Client: How can a nanobody grip a largely helical surface where nonpolar side chains lie among acidic and basic ones? That is the problem on this stress-response A/B barrel domain-containing protein from Bacteroides reticulotermitis.

The target: MYRHIFNGVVKEGISEETIEARLDALQVLKTLPQAKSVTIGRNLQWYTPQEVLIVIADFKNKSDWEAFVTSAEHTALDEVASEVFDLEKSCGYQIEY

The starting nanobody: QVQLVETGGGLVQAGGSLRLSCAASGNIDGINFYGWFRQAPGKQRELVAAIFSDGFTIYADSVKGRFTISRDNTKGSVYLQMNSLKPEDTAVYYCAAFDPENRYDGTVYWGRGTQVTVSS

The predicted pose of the binder on its target:
Amino acid sequence: MYRHIFNGVVKEGISEETIEARLDALQVLKTLPQAKSVTIGRNLQWYTPQEVLIVIADFKNKSDWEAFVTSAEHTALDEVASEVFDLEKSCGYQIEY
Amino acid sequence: QVQLVETGGGLVQAGGSLRLSCAASGNIDGINFYGWFRQAPGKQRELVAAIFSDGFTIYADSVKGRFTISRDNTKGSVYLQMNSLKPEDTAVYYCAAFDPENRYDGTVYWGRGTQVTVSS
């Protein structure tokens, strides 16, 4: 199994309404059949006091991950990502487990 | 319990237009997005367009500038205006609704689909 983890660091000055709207928009990724699971959440800041929206998606193989990240859903979200996310501080990681 | 019924599909010549309608009924207060998806024979279901409760919209690259998703909150209706249709738009079109029962889990409801066929 492979796990993709995206940490979207929210820009300074983004309103609570906009953060919640972007969390809602990210839920469209749960419709993608290539992922075994998709979890989306807002960093609770129990440890690091940073506004981060987190996407965690699991895949059986790399080709399913490639189909997920090149999907119309993902591509459409990418085109507007910089409106809310600081892309220089945001990151994505993949692990095997 | 959400029910989705699509109408407006049919046969049209390339360059023509169609308007799809989706009537949503049941416990729709919690729905945070509606979408149109399509599936051509031998292909995976793909997003066409989605509209969120705050009016934010997303579109597949292949339909940008040609298709418009809209919503009538008073009627529980979602629409897809399809202009400049191409043979590659031929597919079964499905309405979908997402209910995030809590922010991290949720249910996608699907309609039965409506056939759109674009002849060359």

Consultant: It has to cover nonpolar surface without burying charges that lack partners. All structures and binding changes here are computed, not measured. Numbering runs sequentially along each chain, with no antibody scheme. Each candidate is compared with the parent sequence, the best design so far.

Client: What happens with N to Y at position 32 and Y to W at position 104?

Consultant: Predicted binding is reduced. N32 in CDR1 grazes the target's D24 and Q27, and Y104 in CDR3 grazes its K30. With both enlarged, the nanobody has no reliable placement, so neither swap can be singled out.

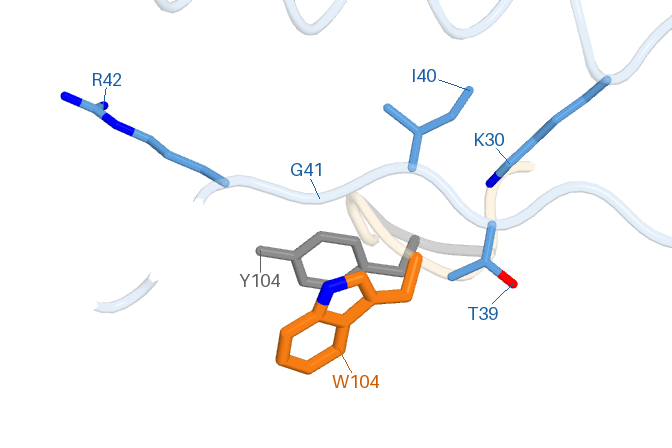
Y to W at position 104 near target K30, I40 and R42, with the old side chain gray, the new one orange and target residues blue. These views use one predicted model apiece and draw its polar contacts as dashes; the text follows the consensus of the predictions, so the two can differ.

Client: And F to E at position 98, in CDR3?

Consultant: Predicted binding is improved. The phenylalanine lies against the target's Q27 and K30. Glutamate keeps the Q27 contact and forms a salt bridge with K30, so answering the lysine's charge probably helps. The binder's N32 also gains a hydrogen bond to the backbone of target D24. This becomes the parent sequence.

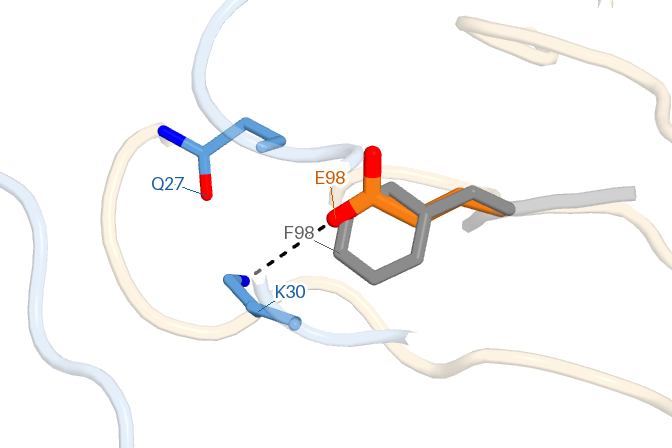
F to E at position 98, with target Q27 and K30.

Client: What about I to F at position 58 with D to Q at position 105?

Consultant: The calculation strongly disfavors the pair. I58 in CDR2 rests on the target's A76, while D105 in CDR3 only brushes its K30. The candidate has no dependable pose. A ring might crowd the helix, but the lost charge could also matter.

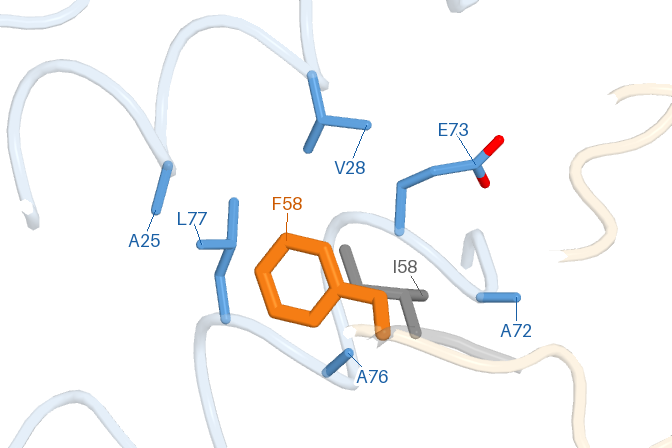
I to F at position 58, with target V28, A72, E73 and A76.

Client: How does Y to E at position 104 fare?

Consultant: Predicted binding is essentially unchanged. In the parent sequence this tyrosine just reaches the target's I40 and R42, and glutamate makes no lasting contact. The ring seems to contribute little, and the nearby arginine yields no salt bridge. The swap is not kept.

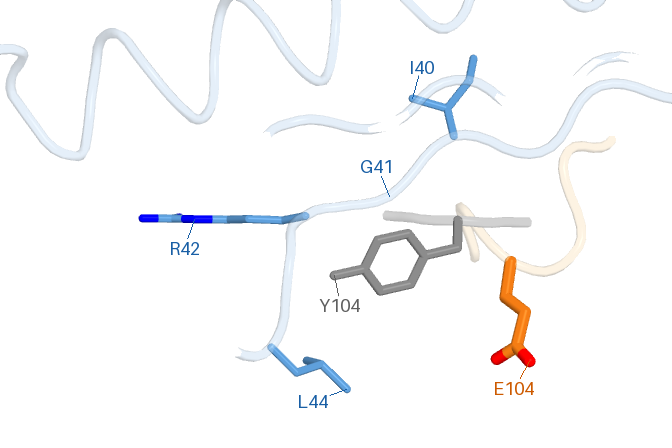
Y to E at position 104, with target I40, R42 and L44.

Client: Suppose we combine F to D at position 52 and I to F at position 58, both in CDR2?

Consultant: That candidate ranks far lower. F52 covers the target's A25 and V28, and I58 its A76, but after the swaps no convincing pose emerges. Aspartate is a poor chemical match for nonpolar surface. Still, both candidates with F58 have lost their pose, and neither isolates it.

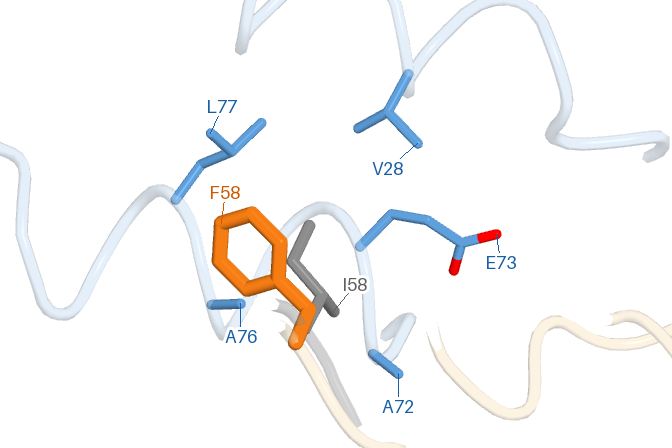
I to F at position 58, laid onto the earlier design's pose, with target V28, A72, E73 and A76.

Client: What does P to R at position 100 do?

Consultant: It is predicted to stabilize the complex greatly. This CDR3 proline has no persistent target contact, whereas arginine lies along the target's D24 and forms a salt bridge with it. That pairing is a likely reason, though removing proline may also let the loop settle differently: the binder's V108 now meets target K30. The new parent sequence carries E98 and R100.

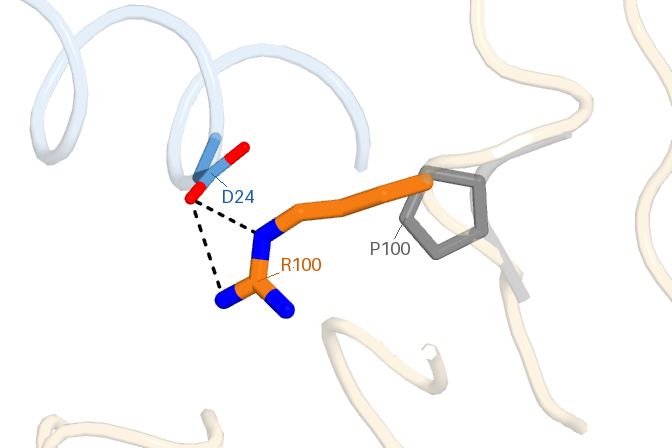
P to R at position 100, with target D24.

Client: And F to R at position 52?

Consultant: Predicted binding is sharply reduced. F52 now spans the target's D24, A25 and V28, and arginine retains only A25. It makes no salt bridge with D24, so it apparently gives up nonpolar packing without gaining a charge partner.

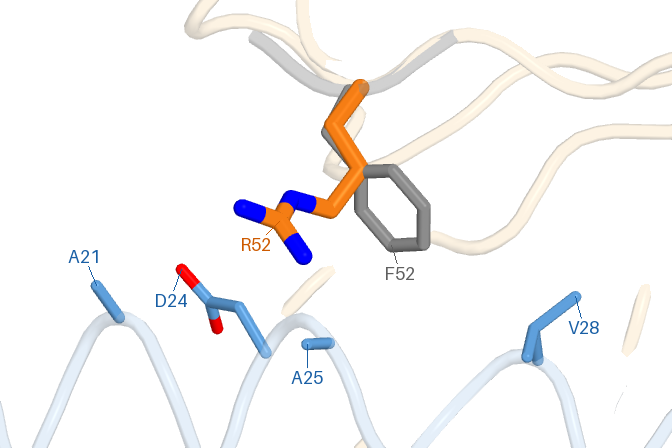
F to R at position 52, with target A21, D24, A25 and V28.

Client: What about F to I at position 52 together with G to D at position 106?

Consultant: This ranks much lower. Isoleucine keeps the target's D24 and A25 but misses V28. In CDR3, G106 hardly touches target K30, while aspartate contacts S37 and hydrogen-bonds to the V38 backbone on a target strand. The binder's E98 also loses its packing against K30. The lost ring is a plausible cause, but the swaps are not separated.

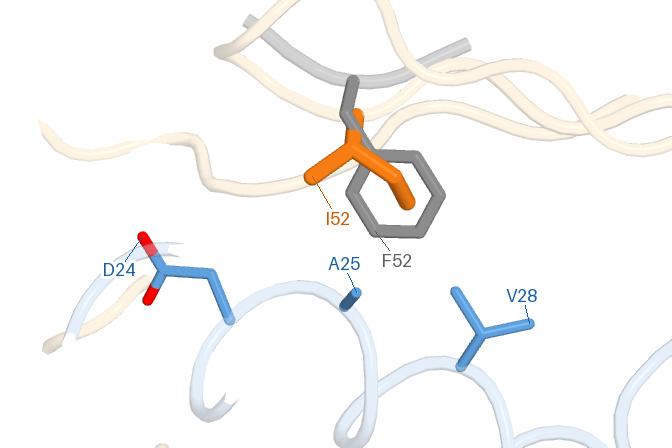
F to I at position 52, with target D24, A25 and V28.

Client: How about F to Y at position 33, in CDR1?

Consultant: It is predicted to destabilize the complex severely. F33 sits against the target's Q27, V28 and T31, while tyrosine holds only V28. The binder's F52 and I58 lose contacts too. The spot seems to have no room or partner for a hydroxyl, which shifts the surrounding interface.

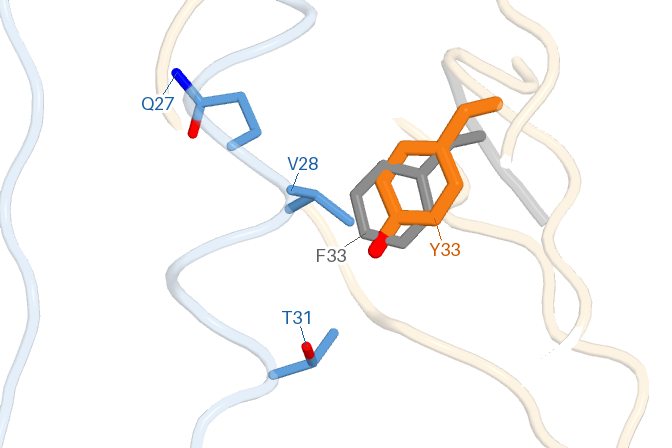
F to Y at position 33, with target Q27, V28 and T31.

Client: And R to P at position 103, in CDR3?

Consultant: The calculation disfavors it. R103 forms salt bridges with the target's E20 and D24 and lies across L23 and Q27. Proline merely skims those last two. Losing the arginine's reach and charge probably explains the drop, and proline may also constrain the loop.

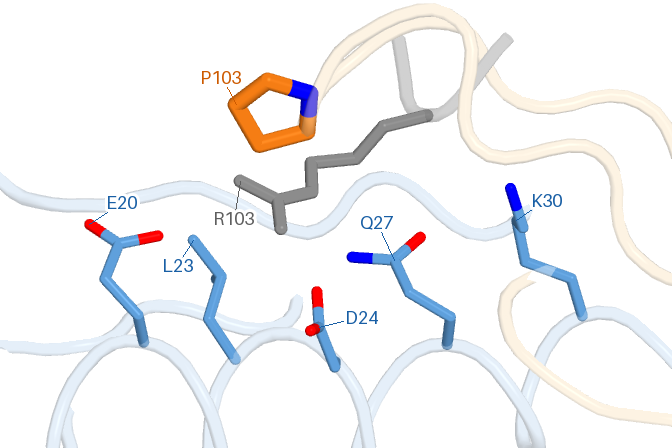
R to P at position 103, with target E20, L23, D24 and Q27.

Client: What does F to L at position 52 give?

Consultant: Predicted binding is reduced, though less than with arginine. Of the phenylalanine's target partners, D24, A25 and V28, leucine keeps just A25. It offers nonpolar character but apparently lacks the ring's breadth.

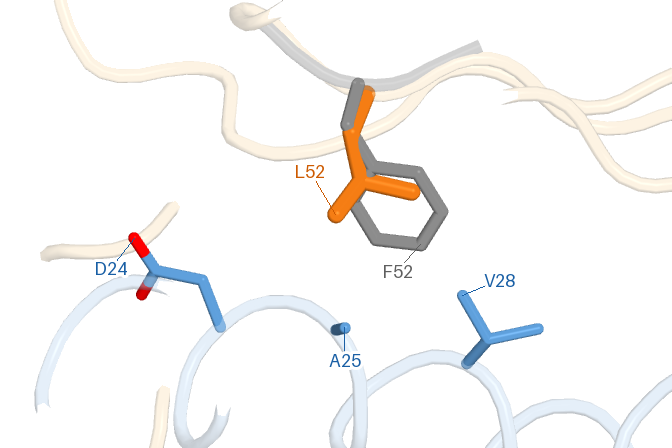
F to L at position 52, with target D24, A25 and V28.

Client: And T to S at position 107?

Consultant: It ranks about level. Either side chain at this CDR3 position makes only glancing contact with the target's K30, so the threonine's methyl group seems dispensable. The parent sequence stays.

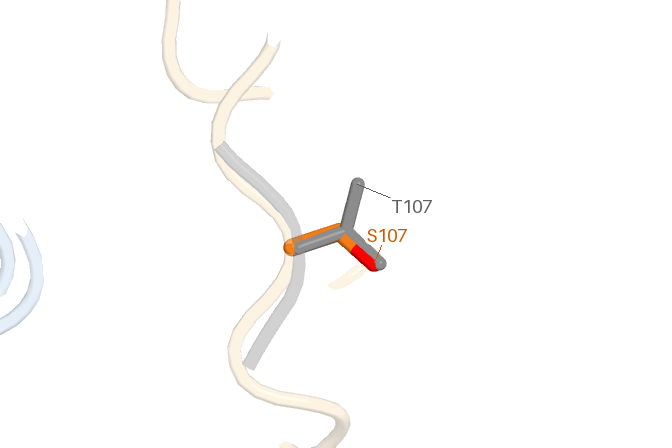
T to S at position 107, with no target residue close enough to be drawn.

Client: What about F to S at position 52?

Consultant: The calculation heavily disfavors it. Serine only brushes the target's A21, D24 and A25, leaving V28 behind. The binder's S53 gains a hydrogen bond to target D24, but its N32 loses one there and its F33 slips off target T31. A small polar group seemingly cannot fill the ring's space, and the neighbours rearrange.

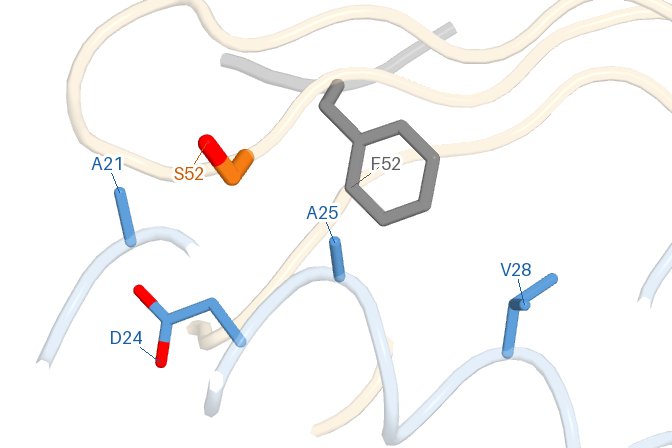
F to S at position 52, with target A21, D24, A25 and V28.

Client: How do I to V at position 58 and T to K at position 107 fare together?

Consultant: Predicted binding is greatly reduced. Valine still meets the target's A76, and lysine, like threonine, grazes its K30, so those contacts don't explain the result. Elsewhere the binder's R103 loses target L23 and its salt bridge with D24. A positive charge near K30 might disturb CDR3, but the shorter residue at 58 could contribute too.

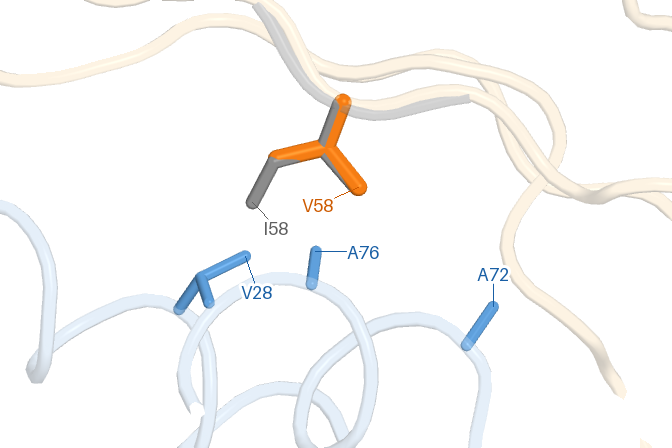
I to V at position 58, with target V28, A72 and A76.

Client: What about F to W at position 56 with G to E at position 106?

Consultant: The calculation favors this candidate. In CDR2, F56 touches only the target's A25, while tryptophan extends to A76, L77 and V80, bridging nonpolar surface on two helices. E106 trades glycine's faint contact with target K30 for packing on S37 and V38 and a hydrogen bond to the V38 backbone. The binder's D105 also gains a backbone hydrogen bond to K30. Either swap could be responsible, and both enter the parent sequence.

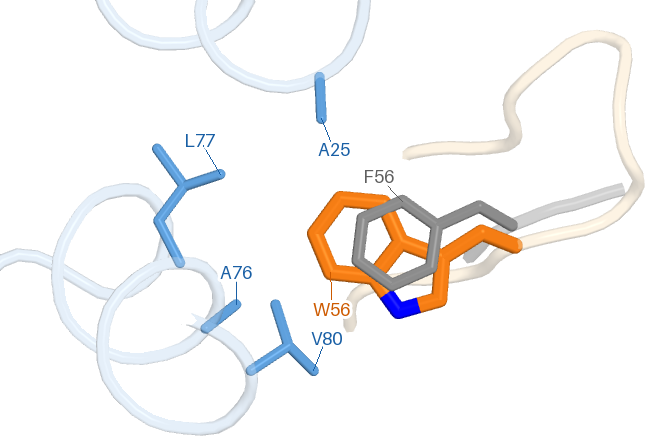
F to W at position 56, with target A25, A76, L77 and V80.

Client: And D to E at position 105?

Consultant: Predicted binding is about the same. Both residues hydrogen-bond to the target's K30 through their backbone, which is presumably why side-chain length matters little. The swap is not carried forward.

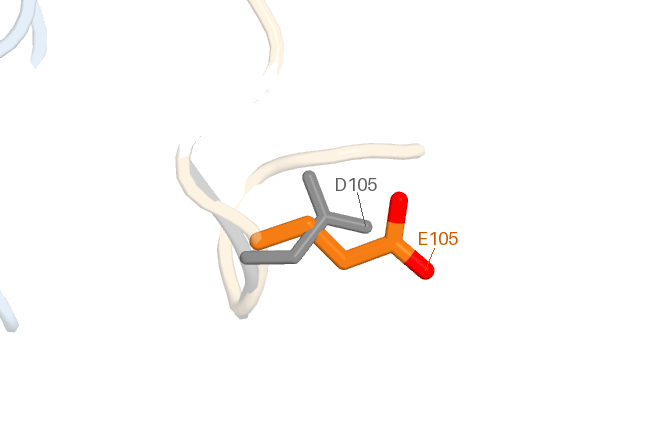
D to E at position 105, with no target residue close enough to be drawn.

Client: What does F to D at position 33 do?

Consultant: It ranks far lower. The ring's contacts with the target's Q27, V28 and T31 give way to no trustworthy pose at all. Aspartate probably both leaves a gap and puts a charge against nonpolar surface. Like the tyrosine result, this suggests a close fit for phenylalanine.

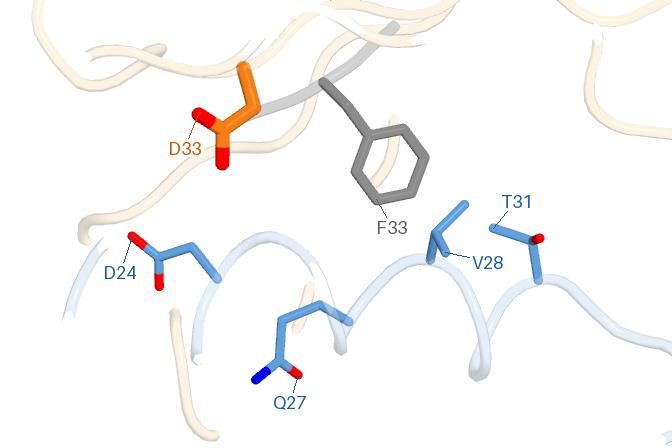
F to D at position 33, with target D24, Q27, V28 and T31.

Client: Which design comes out best overall?

Consultant: The one with F to W at position 56, F to E at position 98, P to R at position 100 and G to E at position 106. It ranks far above the start, with a confidently predicted interface.

Its sequence: QVQLVETGGGLVQAGGSLRLSCAASGNIDGINFYGWFRQAPGKQRELVAAIFSDGWTIYADSVKGRFTISRDNTKGSVYLQMNSLKPEDTAVYYCAAEDRENRYDETVYWGRGTQVTVSS

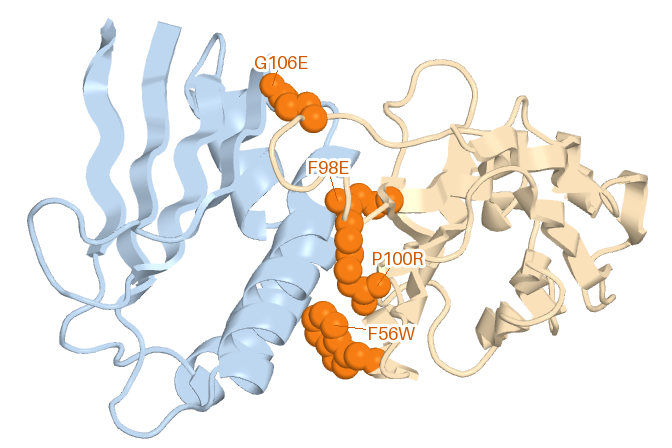
The whole final complex, with the target pale blue, the binder pale orange and side chains that differ from the start as orange spheres.

Client: So what does this target want from a binder?

Consultant: The predictions favor an aromatic core with matched charges beside it. The core is binder F33 and F52, covering the target helix around A25, V28 and T31. Binder W56 and I58 extend it toward target A76, and framework residues F37, L47 and W110 add packing, though these last were never varied.

In CDR3, the calculation favors glutamate at 98 for the target's K30, and arginines at 100 and 103 for its acidic D24 and E20. E106 reaches the target strand at V38, but its benefit is shown only jointly with W56.

The predictions argue against replacing either core phenylalanine, even with tyrosine or leucine, and against proline at 103. Changing I58 looks risky, although it is only tried alongside other swaps. Positions 104, 105 and 107 each accept a single swap without gain. Charge appears to pay where it finds a partner and to cost where it displaces nonpolar packing.